Side-chain substitutions in a minibinder against DNA ligase

The target was DNA ligase, with the sequence: MTVTIVSVSMKTESGDDYLFTYDRVEGPEEFVELVEKDLGDELAYVYSFDLNVLYSRIEQYEFEDALRNRIAEMEDGE

The starting design was a 77-residue minibinder: QRARAHFKSLPGMSRREIMNAVAAGLFARHEGIPSAEEFVRRNYPNLSESDKRGLARMIEEQLEAQEERRRERRRRQ

Folding the sequences together gives this model.
């Protein structure tokens, strides 16, 4: 079991500011699934986020790219 | 509280510092520190009492959310 921790702060167009922290994250795909479960359709309105990735062999930019790509898909359907 | 774990600014900490402290607080639970309040007291002794309470609350909210996610994943197995 991995010990990777991913913390993400997200600001939405509605004025909300979220902080989620996930432990035992196996990779960028799981991270995005967890965020989407927590935020639902509101993820499409995130205009700014910041990440902190701890104890991972996978570079932080891969987590960032995965989240950015998912947000873009939701905003426009592709 | 799935979509309700809100970020709360603390005058004594930067946004990055808050994110790091919350992650460390979650990890410290696995190292035997019994509560978020104790973690904050030990590791951030110079914060105002208001900031200490705010940080501890954010850590507890994240712990509760993570525990629920772990329980949900185990049910699927």
């Amino acid at each position: 079991m991995t010990v990777t921790i991913v913390s993400v702060s997200m600001k939405t167009e509605s004025g909300d500011d979220y902080l989620f922290t996930y432990d035992r994250v196996e990779g960028p795909e799981e991270f995005v699934e967890l965020v989407e479960k927590d935020l639902g359709d509101e993820l499409a309105y995130v205009y700014s986020f910041d990440l902190n990735v701890l104890y991972s062999r996978i570079e932080q930019y891969e987590f960032e790219d995965a989240l950015r790509n998912r947000i873009a898909e939701m905003e426009d359907g592709e | 509280q799935r979509a309700r774990a809100h970020f709360k600014s603390l005058p004594g900490m930067s946004r990055r510092e808050i994110m790091n402290a919350v992650a460390a607080g979650l990890f410290a639970r696995h190292e035997g520190i019994p509560s978020a309040e104790e973690f904050v007291r030990r590791n951030y002794p110079n914060l105002s009492e208001s900031d200490k309470r705010g940080l501890a609350r954010m850590i507890e909210e994240q712990l509760e959310a993570q525990e629920e996610r772990r329980r949900e994943r185990r049910r699927r197995q």

All structures and binding effects described here were inferred by computation, not observed in experiments.

(1) R15Y, in the binder's first helix, was predicted to impair binding relative to the starting design. Arg15 had hydrogen-bonded to target Ser9 and formed a salt bridge with Asp17, although it lay near the like-charged Lys11. Tyrosine could not be placed reliably, but losing the salt bridge probably outweighed any relief from repulsion. Arginine was retained.

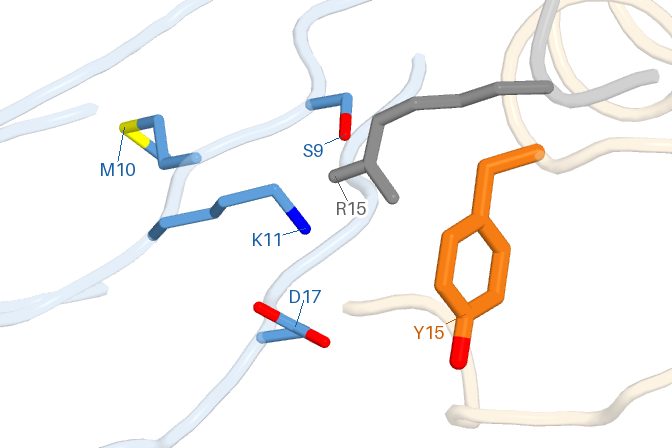
R15Y, with the old side chain in gray, the new one in orange, and target Ser9, Lys11 and Asp17 in blue. The close-ups each come from a single predicted structure, whose polar contacts are dashed; the text follows the consensus of the predictions, so the two can differ.

(2) With H6Y, in the binder's N-terminal loop, predicted affinity rose. Both histidine and tyrosine lay against target Tyr18, and the larger ring may have covered that aromatic surface better. Binder Arg4 also gained hydrogen bonds to target Tyr18 and the backbone of Asp38 and Leu39, while binder Ala5 and Gln66 lost some contact. H6Y was carried forward.

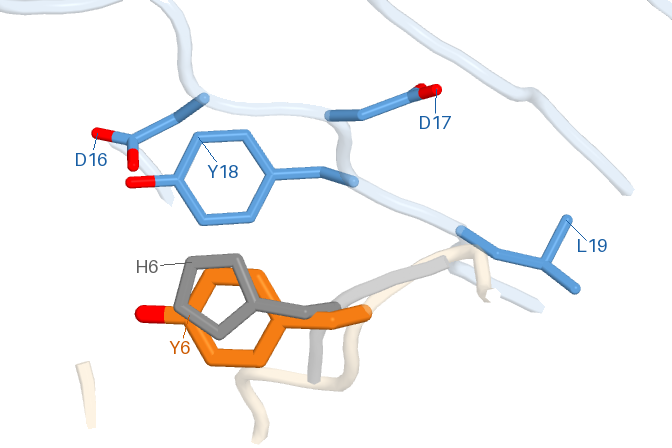
H6Y beside target Asp16, Asp17, Tyr18 and Leu19.

(3) Q62Y, in the binder's third helix, was predicted to impair binding severely against the best design so far. Gln62 had rested against target Leu19, Phe20 and Thr21, hydrogen-bonding to the backbone of Leu19 and Thr21 and to the Thr21 side chain. Tyrosine, whose position was uncertain, presumably could not reproduce the amide's bonds, and it was dropped.

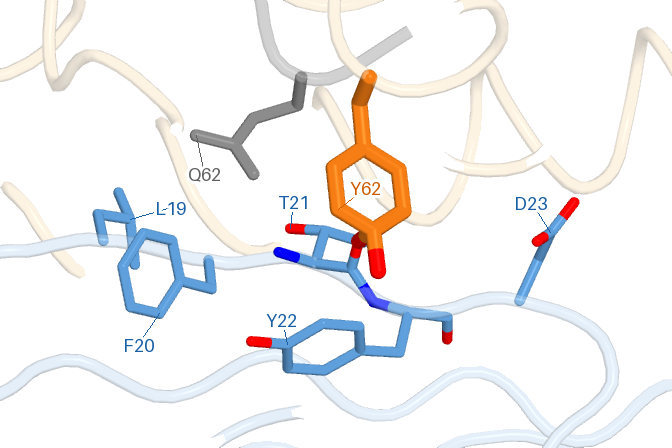
Q62Y with target residues Leu19 through Asp23.

(4) F27L, in the first helix, left predicted affinity about the same and was not adopted. Phenylalanine had contacted target Tyr55, and leucine reached both Tyr55 and Ile5. This hydrophobic patch apparently did not require an aromatic partner.

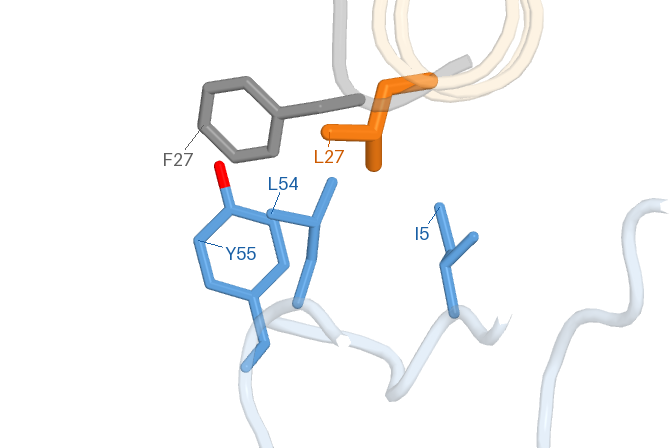
F27L near target Ile5, Leu54 and Tyr55.

(5) The loop substitution F7I made predicted affinity fall sharply. Binder Phe7 had lain against target Asp17 and Leu19, with a main-chain hydrogen bond to Asp17. No dependable arrangement emerged for isoleucine, whose branched shape may have been a poor replacement for the flat ring. Phenylalanine stayed.

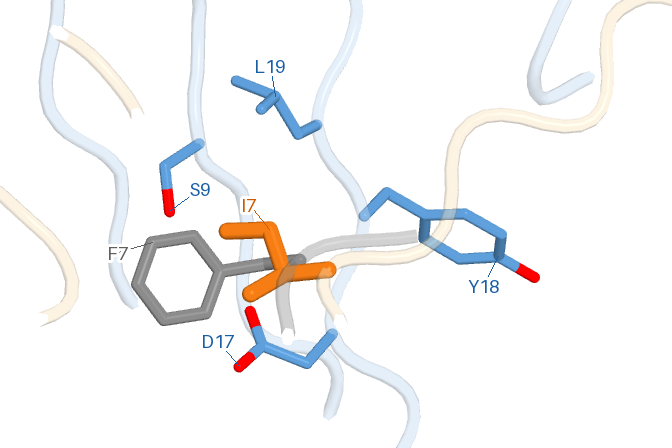
F7I with target Ser9, Asp17, Tyr18 and Leu19.

(6) R76Q, near the end of the third helix, was predicted to improve binding. Arginine had made no persistent target contact in the best design so far, and glutamine only grazed target Lys37. Removing a positive charge near that lysine may have helped, although the contacts alone did not explain the gain. R76Q was carried forward alongside H6Y.

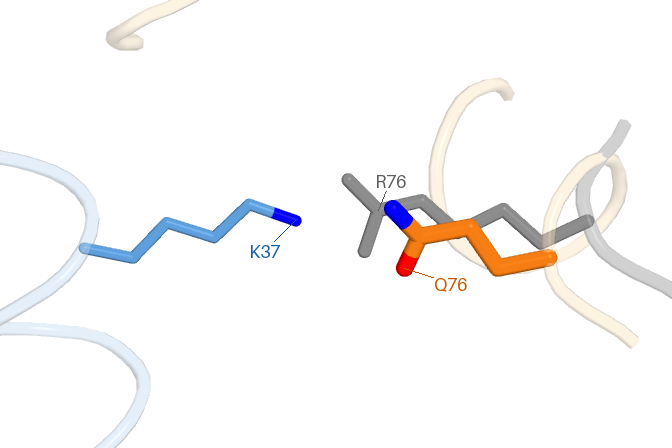
R76Q and target Lys37.

(7) With R69K, also in the third helix, predicted affinity fell steeply. Lysine preserved the salt bridge to target Asp38 but lost arginine's packing against Tyr22 and its hydrogen bond to the Thr21 backbone. Binder Ala3 and Arg4 lost contacts as well. Charge alone thus seemed insufficient, and arginine was kept.

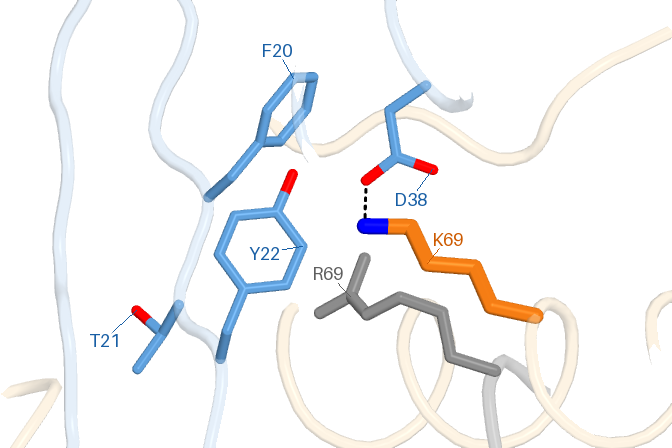
R69K among target Phe20, Thr21, Tyr22 and Asp38.

(8) Q62K was predicted to impair binding greatly and was discarded. The model did not settle on a position for lysine. Its amine can donate hydrogen bonds but cannot accept them, so it probably could not replace glutamine's amide along target Leu19 and Thr21.

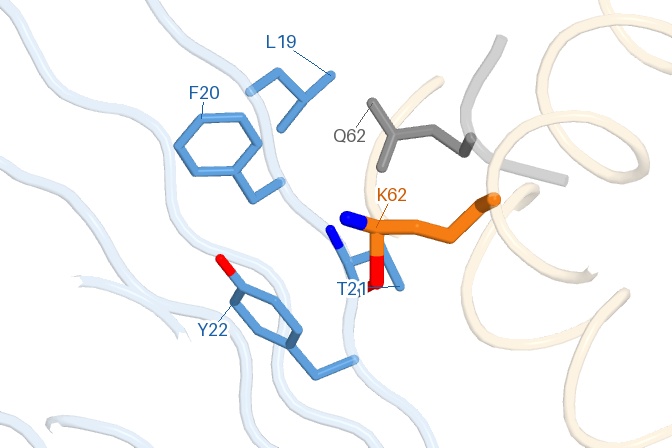
Q62K with target residues Leu19 through Tyr22.

(9) Q66V, in the third helix, had little effect on predicted binding. Glutamine had only skimmed target Thr21, Tyr22 and Asp23, whereas valine packed against Thr21 and Asp23. Elsewhere, binder Phe7, Arg16 and Met19 gained contacts while Ala3 and Arg4 lost some, changes that may have cancelled out. Glutamine remained.

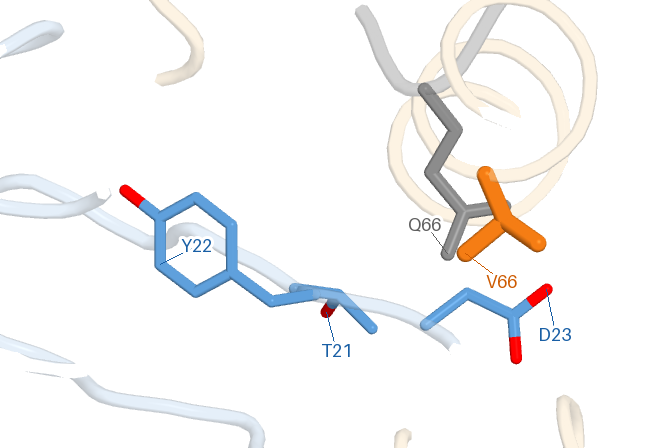
Q66V beside target Thr21, Tyr22 and Asp23.

(10) With L26Y, in the first helix, predicted affinity rose substantially. Leucine had touched only target Thr21, while tyrosine extended across Ile5, Thr21 and Asp23 and hydrogen-bonded to Asp23. A ring tipped with a hydroxyl plausibly suited this partly nonpolar, partly acidic surface. Among other shifts, binder Gln66 gained a hydrogen bond to target Asp23, and binder Ala3 lost its backbone bond to target Asp38. L26Y joined H6Y and R76Q.

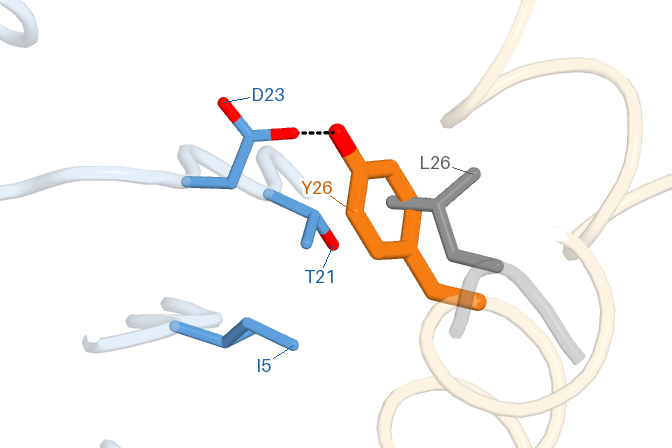
L26Y with target Ile5, Thr21 and Asp23.

(11) Q62V lowered predicted affinity far below that of the best design so far. Valine still touched target Thr21, but glutamine's hydrogen bonds and its packing against Leu19 and Phe20 were gone. The design was set aside, its short, nonpolar side chain apparently unable to engage the target backbone.

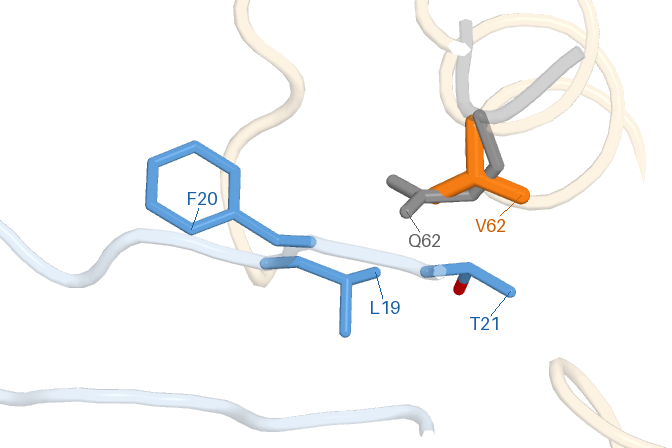
Q62V near target Leu19, Phe20 and Thr21.

(12) R4L, in the loop, left predicted binding essentially unchanged and was not kept. Arginine had formed a salt bridge with target Glu42, packed against Phe20 and Leu39, and hydrogen-bonded to Tyr18 and the backbone of Asp38 and Leu39. Leucine simply leaned on Tyr18 and Phe20. Nonpolar contact with these rings may have offset the lost polar interactions.

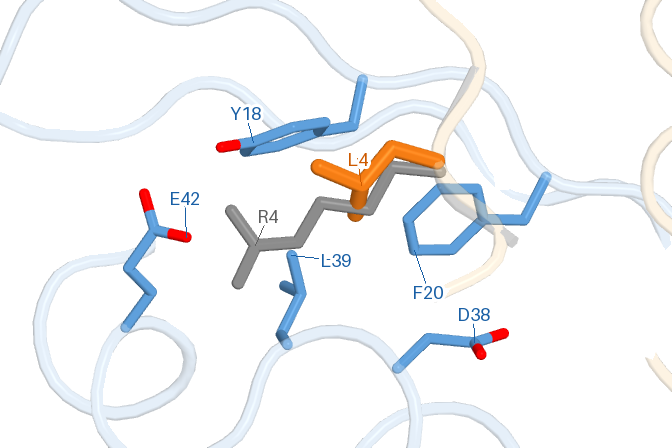
R4L among target Tyr18, Phe20, Asp38, Leu39 and Glu42.

(13) After H30R, in the first helix, predicted affinity stayed roughly level. Histidine had scarcely reached target Asp23, whereas arginine formed a salt bridge with it, contacted Ile5 and hydrogen-bonded to the Val3 backbone. However, it approached the target's positive Arg24, and binder Gln66 lost its bond to Asp23, which perhaps erased the benefit. Histidine was retained.

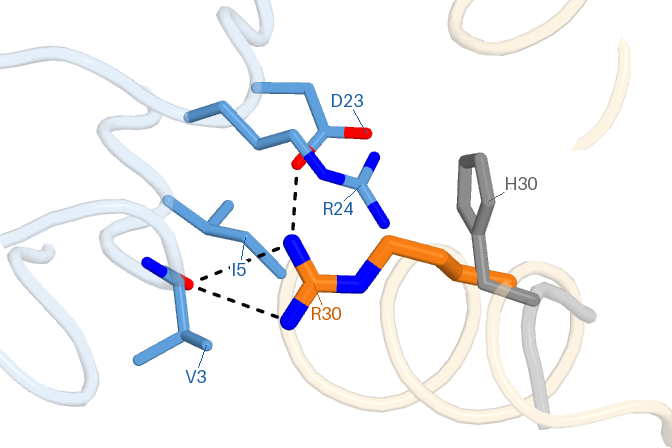
H30R with target Val3, Ile5, Asp23 and Arg24.

(14) Q62L produced a large fall in predicted affinity and was rejected. Leucine had no well-defined placement where glutamine had bonded to target Leu19 and Thr21. Because the two side chains are similar in size, the result pointed to the missing amide more than to bulk.

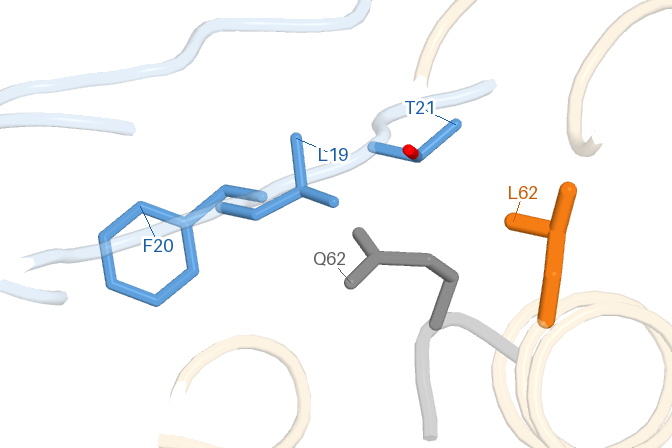
Q62L beside target Leu19, Phe20 and Thr21.

(15) E72K, in the third helix, made no appreciable difference to predicted binding. Glutamate had only brushed target Lys37, and lysine found no lasting partner. The position seemed too peripheral for a charge reversal to matter, and it remained glutamate.

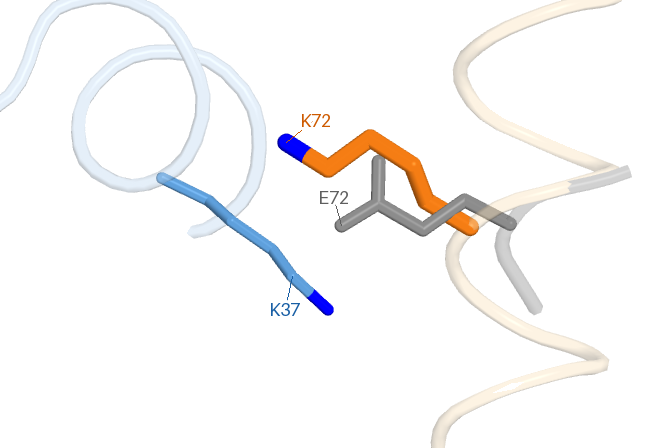
E72K and target Lys37.

(16) V22L, in the first helix, was predicted to impair binding severely and was dropped. Both residues packed against target Leu19, but the surroundings shifted. Binder Met19 lost target Leu51 and binder Arg4 lost target Leu39, although new contacts appeared elsewhere. The longer side chain may have disturbed a close fit, but the contacts did not clearly account for so large an effect.

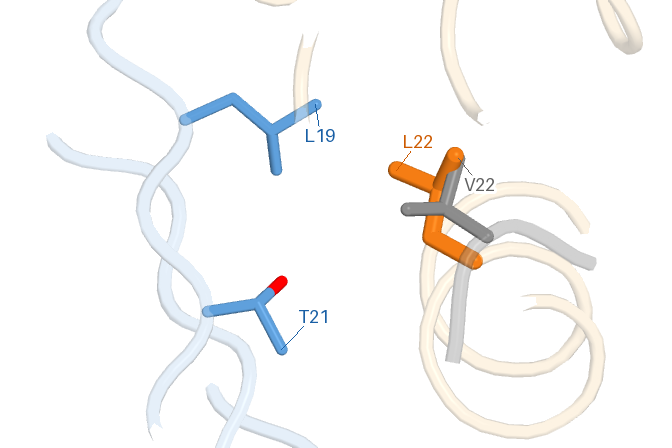
V22L near target Leu19 and Thr21.

(17) With Q62W, predicted affinity fell sharply, and glutamine was kept. Tryptophan could not be modelled with confidence. Its bulky indole offers a hydrogen-bond donor but no counterpart to the amide oxygen, probably making it a poor match for target Leu19 and Thr21.

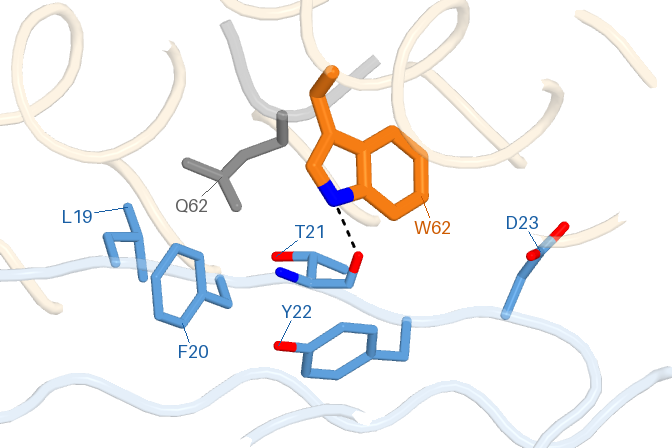
Q62W with target residues Leu19 through Asp23.

(18) Q62M was predicted to impair binding greatly and was not adopted. Methionine's placement was unresolved, even though it resembles glutamine in length and flexibility. Like the other substitutions here, it suggested that the amide's hydrogen bonds to target Leu19 and Thr21 were the requirement.

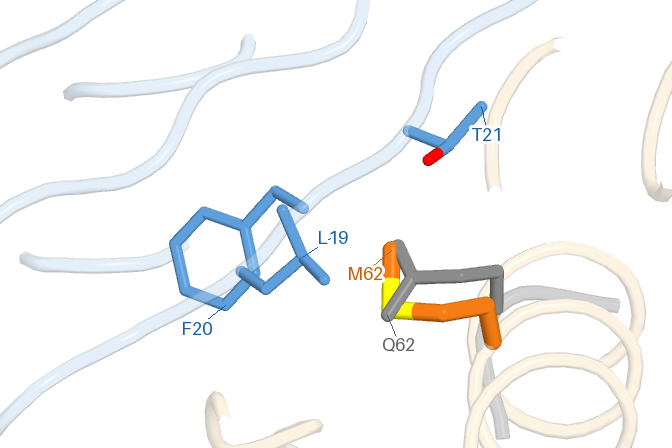
Q62M beside target Leu19, Phe20 and Thr21.

The best design overall combined H6Y, L26Y and R76Q. Its interface was modelled with confidence, and it was predicted to bind far better than the starting design.

Its sequence was: QRARAYFKSLPGMSRREIMNAVAAGYFARHEGIPSAEEFVRRNYPNLSESDKRGLARMIEEQLEAQEERRRERRRQQ

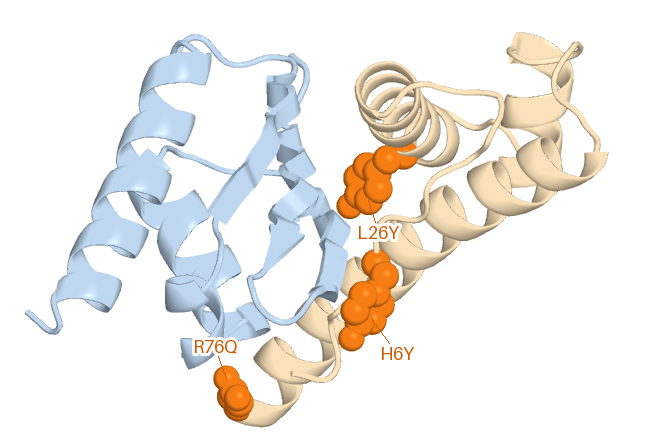
The final complex, with the target in pale blue, the binder in pale orange, and the side chains introduced by H6Y, L26Y and R76Q as orange spheres.

The predictions favored a binder that followed the target strand from Asp17 to Asp23, pairing with its backbone through binder Ala5 and Phe7. On the binder, they favored glutamine at 62 for its amide, phenylalanine at 7, compact valine at 22, and tyrosines at 6 and 26, the latter combining packing with a hydrogen bond. Arginine was preferred at 15 and 69, opposite target Asp17 and Asp38, and neutral glutamine at 76, near target Lys37. Binder positions 4, 27, 30, 66 and 72 each tolerated the one alternative tried. The predictions argued against replacing Gln62, against trading Arg15 for tyrosine, and against the seemingly conservative F7I, V22L and R69K, where preserving hydrophobicity or charge was not enough.